Side-chain changes in a minibinder against Immunity protein 21

The target is Immunity protein 21 of a polymorphic toxin system from Actinomycetes, possibly a single domain of it.

Target sequence: MNSSPWITSLGGPLILIPESACEHWIGAPRDWPEDEGDYGRACAVDGFIGLIDVGPARALVLGDDPAPTTFHPERNLLIRAIAIEADTDLDALLDRVLPTIDWDEQLTWDIPGPIMLFDSVYSYTQVIEEGEERVRIELAAGHHTVQAGYIQIPDEAWLILVQFTGPEPA

Starting binder sequence: GVTNEEIEEALEEIRENPEKYTPRQLRFMINTLEVLRYMNSSGFEFEFYEIYEKRFERILEILK

This is the structural model for those sequences.
């Protein structure tokens, strides 16, 4: 399975921000309460997915469970692994679950170009200059449908899957 | 590793004193503890277990 490196956090949500807007993301200042500022806005998202304003664009927050996350480019799928057994064949598992998954949440996201996935606690300056984990995801610009679904398979996996569909035809 | 006793003690503290914590703290703590309970009970090895150990250390700081 070809997917991006896994991105993790120690408790805060991961965020996807269009690369063109990332310079506006300040994260959490060291001396501020965690519920304030840009990070606080990300933490306030109350679902599997939610949009918040970042400069001239909107960013997608991966809320609820701050699971380790990877992007599968051939499926246009974020895989958020709350728990996954060490020997799991993830492609085989996805082939089994994707046809019948219940998509619990859906939104439309106007994506202006490539997006950056990283831990919302960091400023973009920290991500770039201090080498924090990040993934750059190339999606075609336009209106995407973004769906999130939860799946739990006993003794195998707990996943939140985030499916990108689009962009919509002109 | 985080023991089942440690997990259940933390869950009991949260159940007995939920008003001490913000909704976000409760979600973080409960989610982390449920995953640890799941991993401990299954008999299988799970990816990312060490991340949940670090999160448990943060839970102990929150519960102080």
């Amino acid at each position: 399975m070809n997917s991006s490196p896994w991105i993790t956090s120690l408790g805060g949500p991961l965020i996807l921000i269009p690369e063109s807007a990332c310079e506006h993301w300040i994260g959490a200042p060291r001396d501020w309460p965690e519920d304030e500022g840009d990070y606080g806005r990300a933490c306030a998202v109350d679902g599997f997915i939610g949009l918040i304003d970042v400069g001239p664009a909107r960013a997608l927050v991966l809320g609820d469970d701050p699971a380790p996350t990877t992007f599968h480019p051939e499926r246009n799928l974020l895989i958020r692994a709350i728990a996954i057994e060490a020997d799991t064949d993830l492609d085989a598992l996805l082939d089994r679950v994707l046809p019948t998954i219940d998509w619990d949440e859906q939104l439309t996201w106007d994506i202006p170009g490539p997006i950056m996935l990283f831990d919302s606690v960091y400023s973009y300056t920290q991500v770039i200059e201090e080498g924090e984990e990040r993934v750059r995801i190339e999606l075609a610009a336009g209106h995407h449908t973004v769906q999130a679904g939860y799946i739990q398979i006993p003794d195998e996996a707990w996943l939140i899957l985030v499916q990108f569909t689009g962009p919509e035809p002109a | 590793g985080v023991t089942n006793e440690e997990i259940e003690e933390a869950l009991e503290e949260i159940r007995e004193n939920p008003e001490k914590y913000t909704p976000r703290q409760l979600r973080f703590m409960i989610n982390t503890l449920e995953v640890l309970r799941y991993m401990n009970s299954s008999g299988f090895e799970f990816e990312f277990y060490e991340i949940y150990e670090k999160r448990f250390e943060r839970i102990l700081e929150i519960l102080k």

All structures and binding outcomes here are computed predictions, not laboratory measurements.

N31→F/F48→Y in the binder: good idea or bad idea for binding?

Prediction: Bad idea; modelled binding drops sharply. In the starting binder, F48 rests against target W6, P68 and I84, while N31 only grazes target D64 and D65. The candidate cannot be placed reliably on the target, and neither change can be blamed alone.

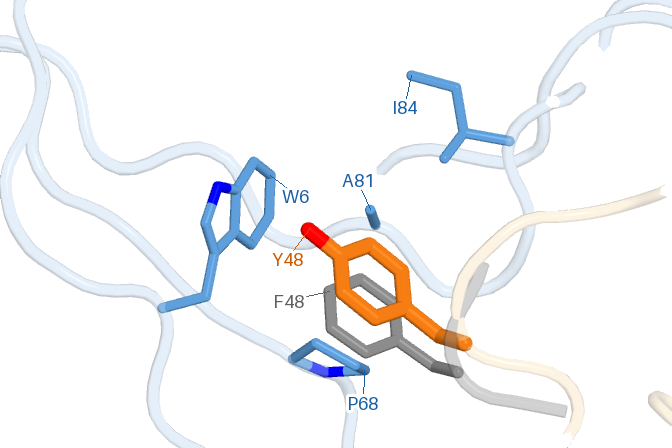
Binder F48→Y near target W6, P68 and I84, with the old side chain gray, the new one orange and target residues blue. These views use one predicted model apiece and draw its polar contacts as dashes; the description keeps to bonds found in a majority of the models.

What does E34→M/R55→T do to binding strength?

Prediction: Computed binding strength decreases. Binder R55 hydrogen-bonds to the backbone of target S9 and P66 and lies against L10 and P66; the shorter threonine keeps none of this. That probably matters more than replacing binder E34, which only brushes target W158.

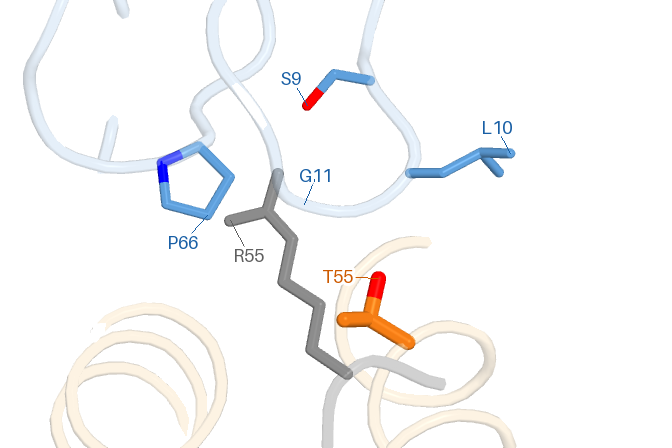
Binder R55→T near target S9, L10 and P66.

True or false: R24→H would outperform the starting design?

Prediction: True, it is expected to bind far better. Both side chains touch target C43, but histidine trades a hydrogen bond to target Y39 for one to the G11 backbone, and binder F28 gains contact with target L10. The compact ring seems to fit this spot better. This becomes the best design so far.

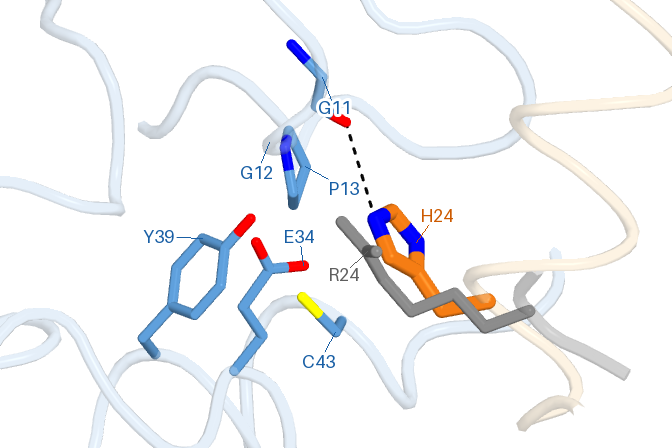
Binder R24→H near target G11, Y39 and C43.

With H24 in place, is H24→E/Y49→P a good idea or a bad one?

Prediction: A bad one; predicted affinity falls steeply. Glutamate still touches target C43 but loses the G11 hydrogen bond. Binder position 49 has no lasting target contact either way, though proline could disturb the third helix, where it sits.

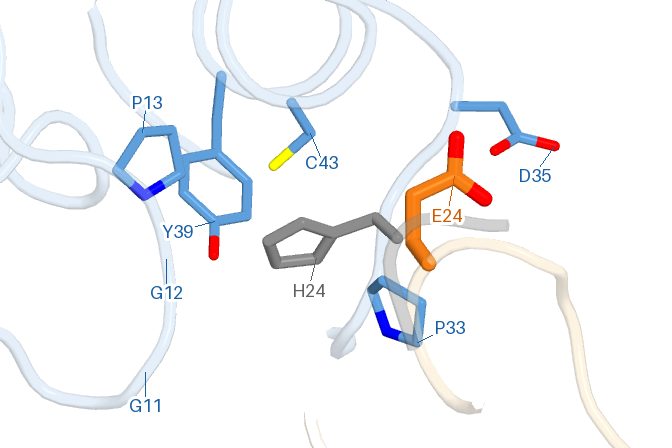
Binder H24→E near target G11, D35 and C43.

How does H24→N/R55→H affect binding strength?

Prediction: Modelled strength decreases greatly. Asparagine also misses the bond to target G11. Histidine at binder 55 keeps target L10 but gives up arginine's backbone hydrogen bonds and the salt bridge it now makes with target D65. Both changes plausibly contribute.

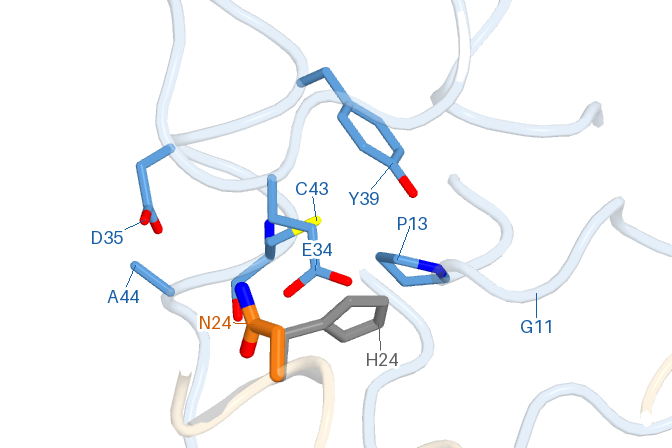
Binder H24→N near target G11 and C43.

True or false: H24→R/N31→R would beat the best design so far?

Prediction: False, it is expected to underperform. Binder R24 forms salt bridges with target E34 and D35, and binder R31 with target D64 and D65. Yet the hydrogen bonds to the target backbone at G11 and D64 disappear. Charge pairs made by flexible side chains may not repay a lost close fit.

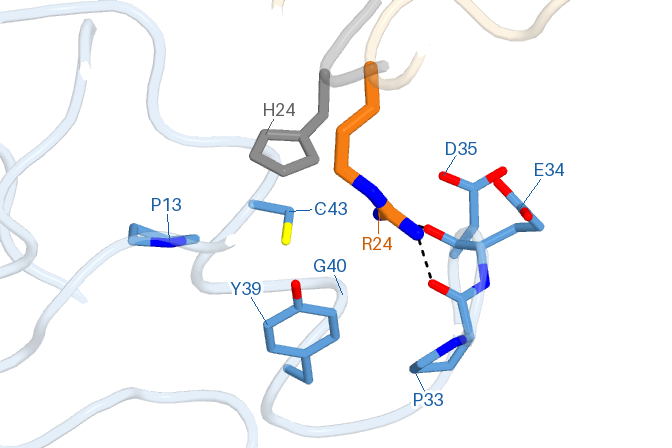
Binder H24→R near target P33, E34, D35 and C43.

Is M39→W a good idea for binding?

Prediction: No; computed binding drops. Binder M39, in the second helix, lies against target A83, whereas tryptophan finds no stable contact. The site seems to suit a slim, flexible side chain better than a broad, rigid one.

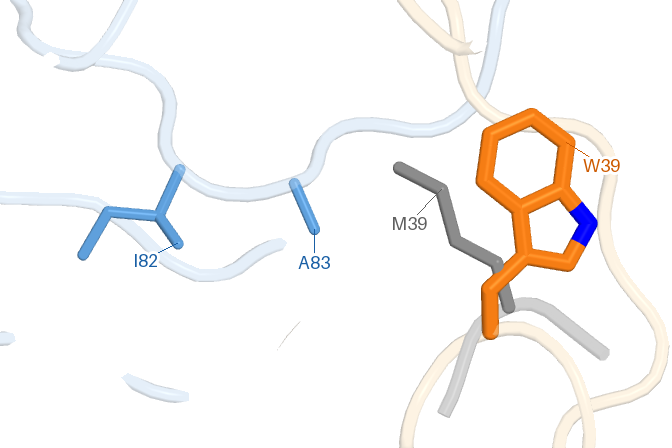
Binder M39→W near target I82 and A83.

What is the impact of R55→N/R58→K?

Prediction: Expected binding strength decreases sharply. Asparagine loses arginine's hold on target S9, L10, D65 and P66, and binder R27 loses its salt bridge with target D46. Either residue at binder 58 merely skims target L10, so position 55 is the likelier cause.

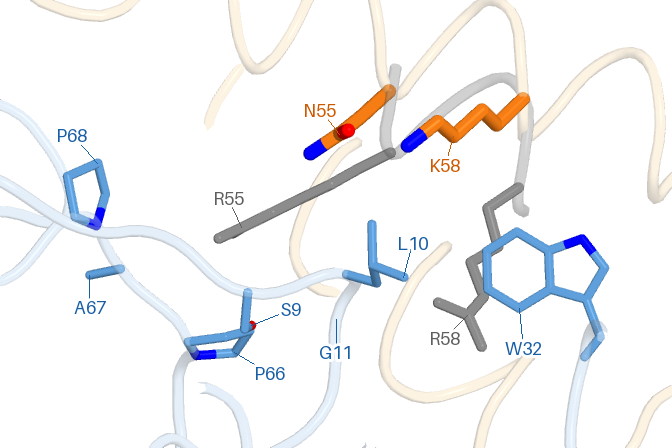
Binder R55→N/R58→K near target S9, L10 and P66.

True or false: E45→W/Y52→V would bind better than the best design so far?

Prediction: False, it is predicted to bind less well. Binder loop position 45 bonds to target A86 backbone to backbone, which tryptophan preserves. Valine removes the hydrogen bond from binder Y52 to the target I82 backbone and makes no lasting contact, so its shorter reach may explain the decline.

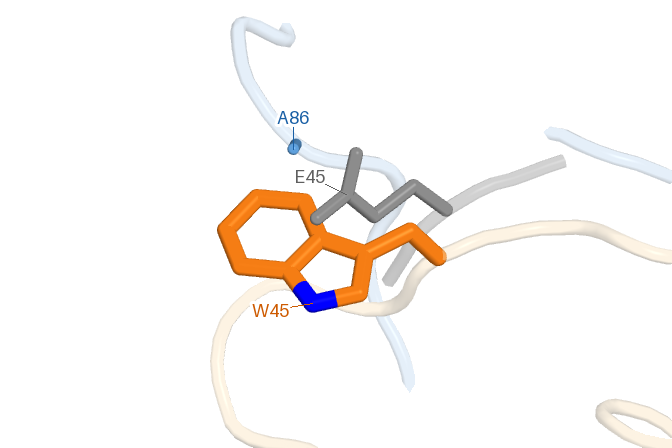
Binder E45→W near target A86.

F48→W/R58→P: good idea or bad?

Prediction: Bad; modelled binding drops a long way. Tryptophan keeps target W6 and P68 but loses I84, suggesting a poorer fit to this hydrophobic patch. Binder R58 hardly meets the target, but proline there could distort the third helix.

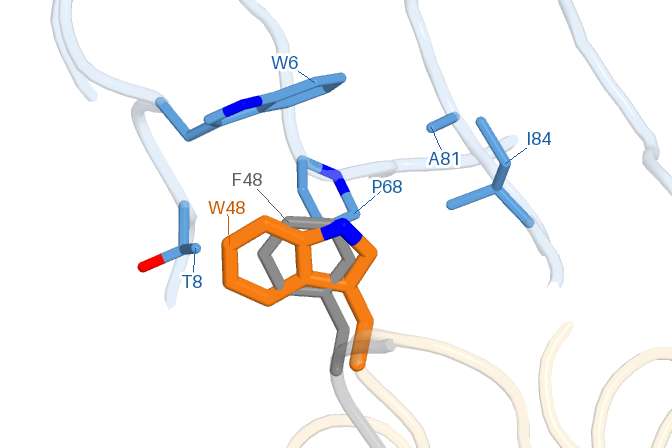
Binder F48→W near target W6, P68 and I84.

What happens to binding with R27→N/F48→P?

Prediction: Computed binding weakens greatly. The changes remove both the positive charge that pairs with target D46 and the ring that covers target W6, P68 and I84. No dependable bound structure emerges, so their separate costs are unknown.

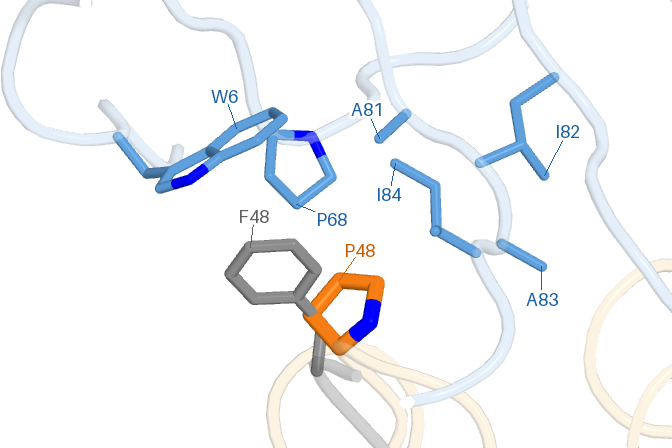
Binder F48→P near target W6, P68 and I84.

True or false: E45→D/R55→S would outperform the best design so far?

Prediction: False, it is expected to fall far short. Aspartate preserves the backbone bond to target A86, but serine keeps none of arginine's contacts. As with threonine, histidine and asparagine, binder position 55 appears to miss arginine's length and charge.

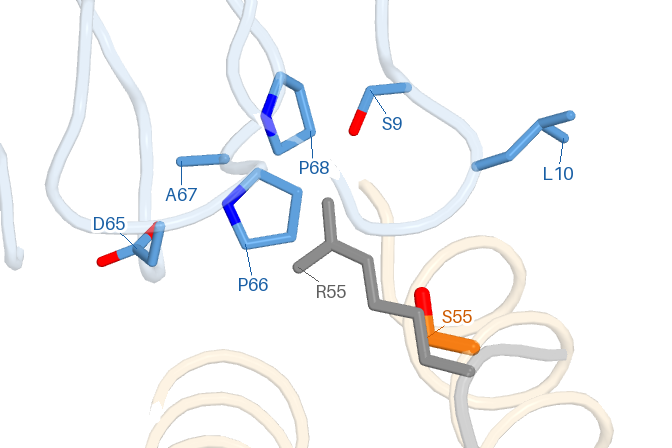
Binder R55→S near target S9, L10, D65 and P66.

Is K54→Y a good or a bad idea?

Prediction: A bad idea; predicted affinity plunges. Binder K54 leans on target L10, presumably through its hydrocarbon stem, and tyrosine does not. Binder F28 also loses target L10, and binder Y38 its bond to target D155, hinting at a wider shift. These contacts only partly explain so large a drop.

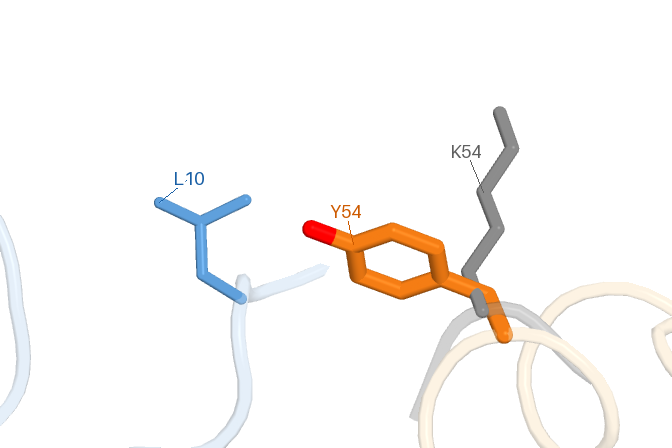
Binder K54→Y near target L10.

How does binding strength respond to Y38→F/F44→K?

Prediction: Modelled strength increases. At binder 38, phenylalanine gives up a hydrogen bond to the target D155 backbone, keeps W158 and nestles against A83, Q152, P154 and A157. In the binder loop, lysine retains contact with target E85 and D155 and adds a salt bridge to E85. Closer packing, complementary charge or both could be responsible. Both changes carry forward.

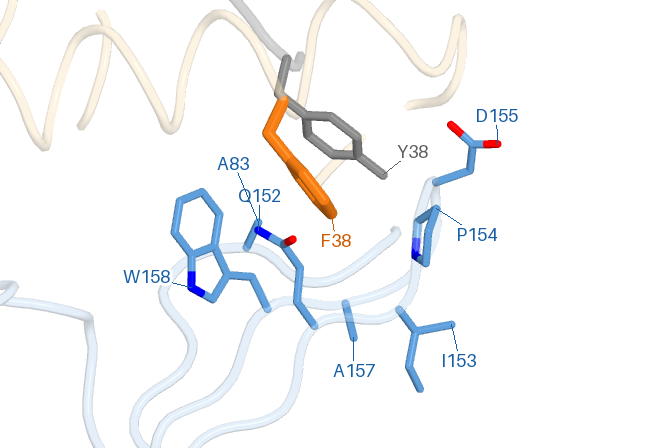
Binder Y38→F near target A83, Q152, P154, A157 and W158.

True or false: V35→A/I51→L would improve on this new best design?

Prediction: True, it is expected to bind better. Alanine largely withdraws from target I82 and W158, while leucine extends from target T8 to L10 and P68. Binder F28 regains target L10, although binder Y52 and R55 lose their hydrogen bonds to the target backbone. Broader nonpolar contact may outweigh those losses. Both changes are kept.

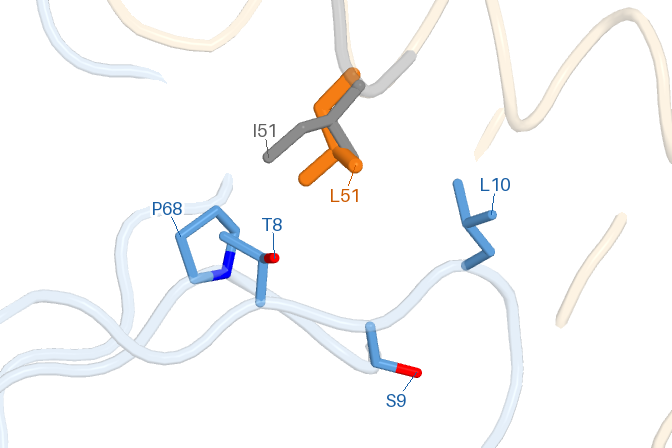
Binder I51→L near target T8, L10 and P68.

And F46→E/L51→A, good idea or bad?

Prediction: Bad; computed binding drops steeply. Binder F46 spreads across target A83, I84, E85 and D155. Glutamate offers only a hydrogen bond to the I84 backbone and brings negative charge to an acidic area. Alanine, meanwhile, loses leucine's contacts with target T8, L10 and P68.

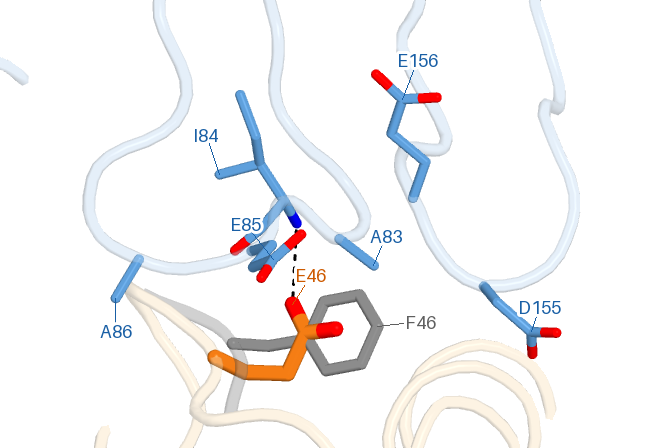
Binder F46→E near target A83, I84, E85 and D155.

What effect does F38→H/E47→M have on binding?

Prediction: Expected strength decreases. The more polar histidine keeps only target W158 from phenylalanine's broad contact. Methionine preserves the backbone bond to target I84 and reaches W6, shedding both a hydrogen bond and a like-charge encounter with target D87. Lost packing at binder 38 seems the likelier cause.

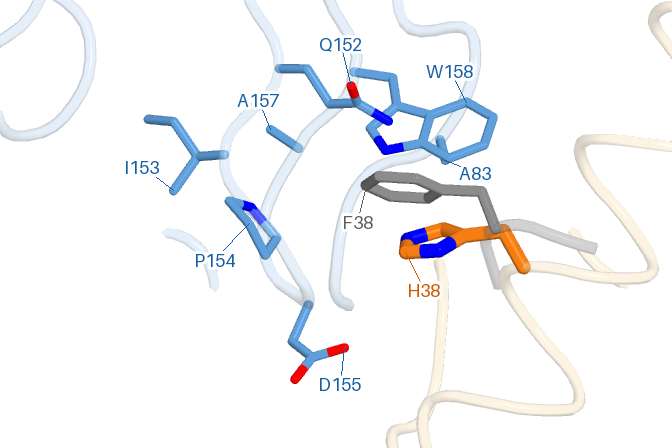
Binder F38→H near target A83, Q152, P154 and W158.

The best design overall carries R24→H/V35→A/Y38→F/F44→K/I51→L and is predicted to bind far better than the start, with a confidently modelled interface.

Final binder sequence: GVTNEEIEEALEEIRENPEKYTPHQLRFMINTLEALRFMNSSGKEFEFYELYEKRFERILEILK

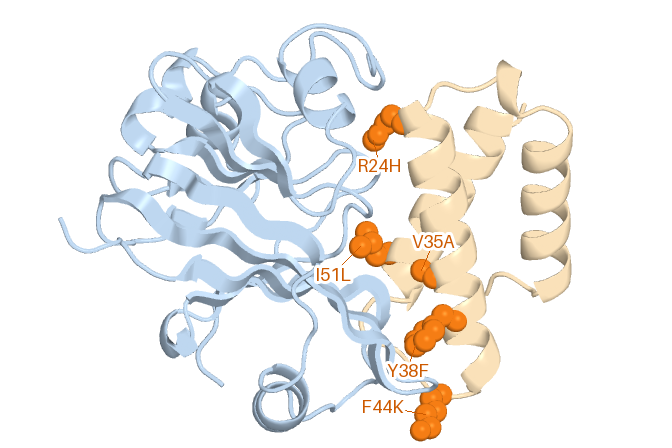
The final complex, with the target pale blue, the binder pale orange and side chains that differ from the start as orange spheres.

So what does this target want? In the binder's second helix, the predictions favor histidine at 24, the only improvement isolated by a single change. In the final complex it rests against target E34 and C43 without the G11 bond, so shape may matter more than that bond. They also favor phenylalanine at 38 beside target W158 and methionine at 39 on target A83, with binder R27 paired to target D46 and a small residue tolerated at 35.

In the binder's loop, the favored pattern is lysine at 44 by target E85, phenylalanines at 46 and 48, and backbone bonds from 45 and 47 to target A86 and I84. In the third helix, it is L51, K54 and R55 gathered around target L10, with the arginine also reaching target D65, and binder Y52 against target I82. Most of these preferences are inferred from paired changes.

The predictions disfavor shortening binder R55, placing bulky rings at 39 or 54, putting polar groups in place of F38 or F46, replacing F48, and introducing proline into the third helix. Extra salt bridges alone do not ensure better predicted binding.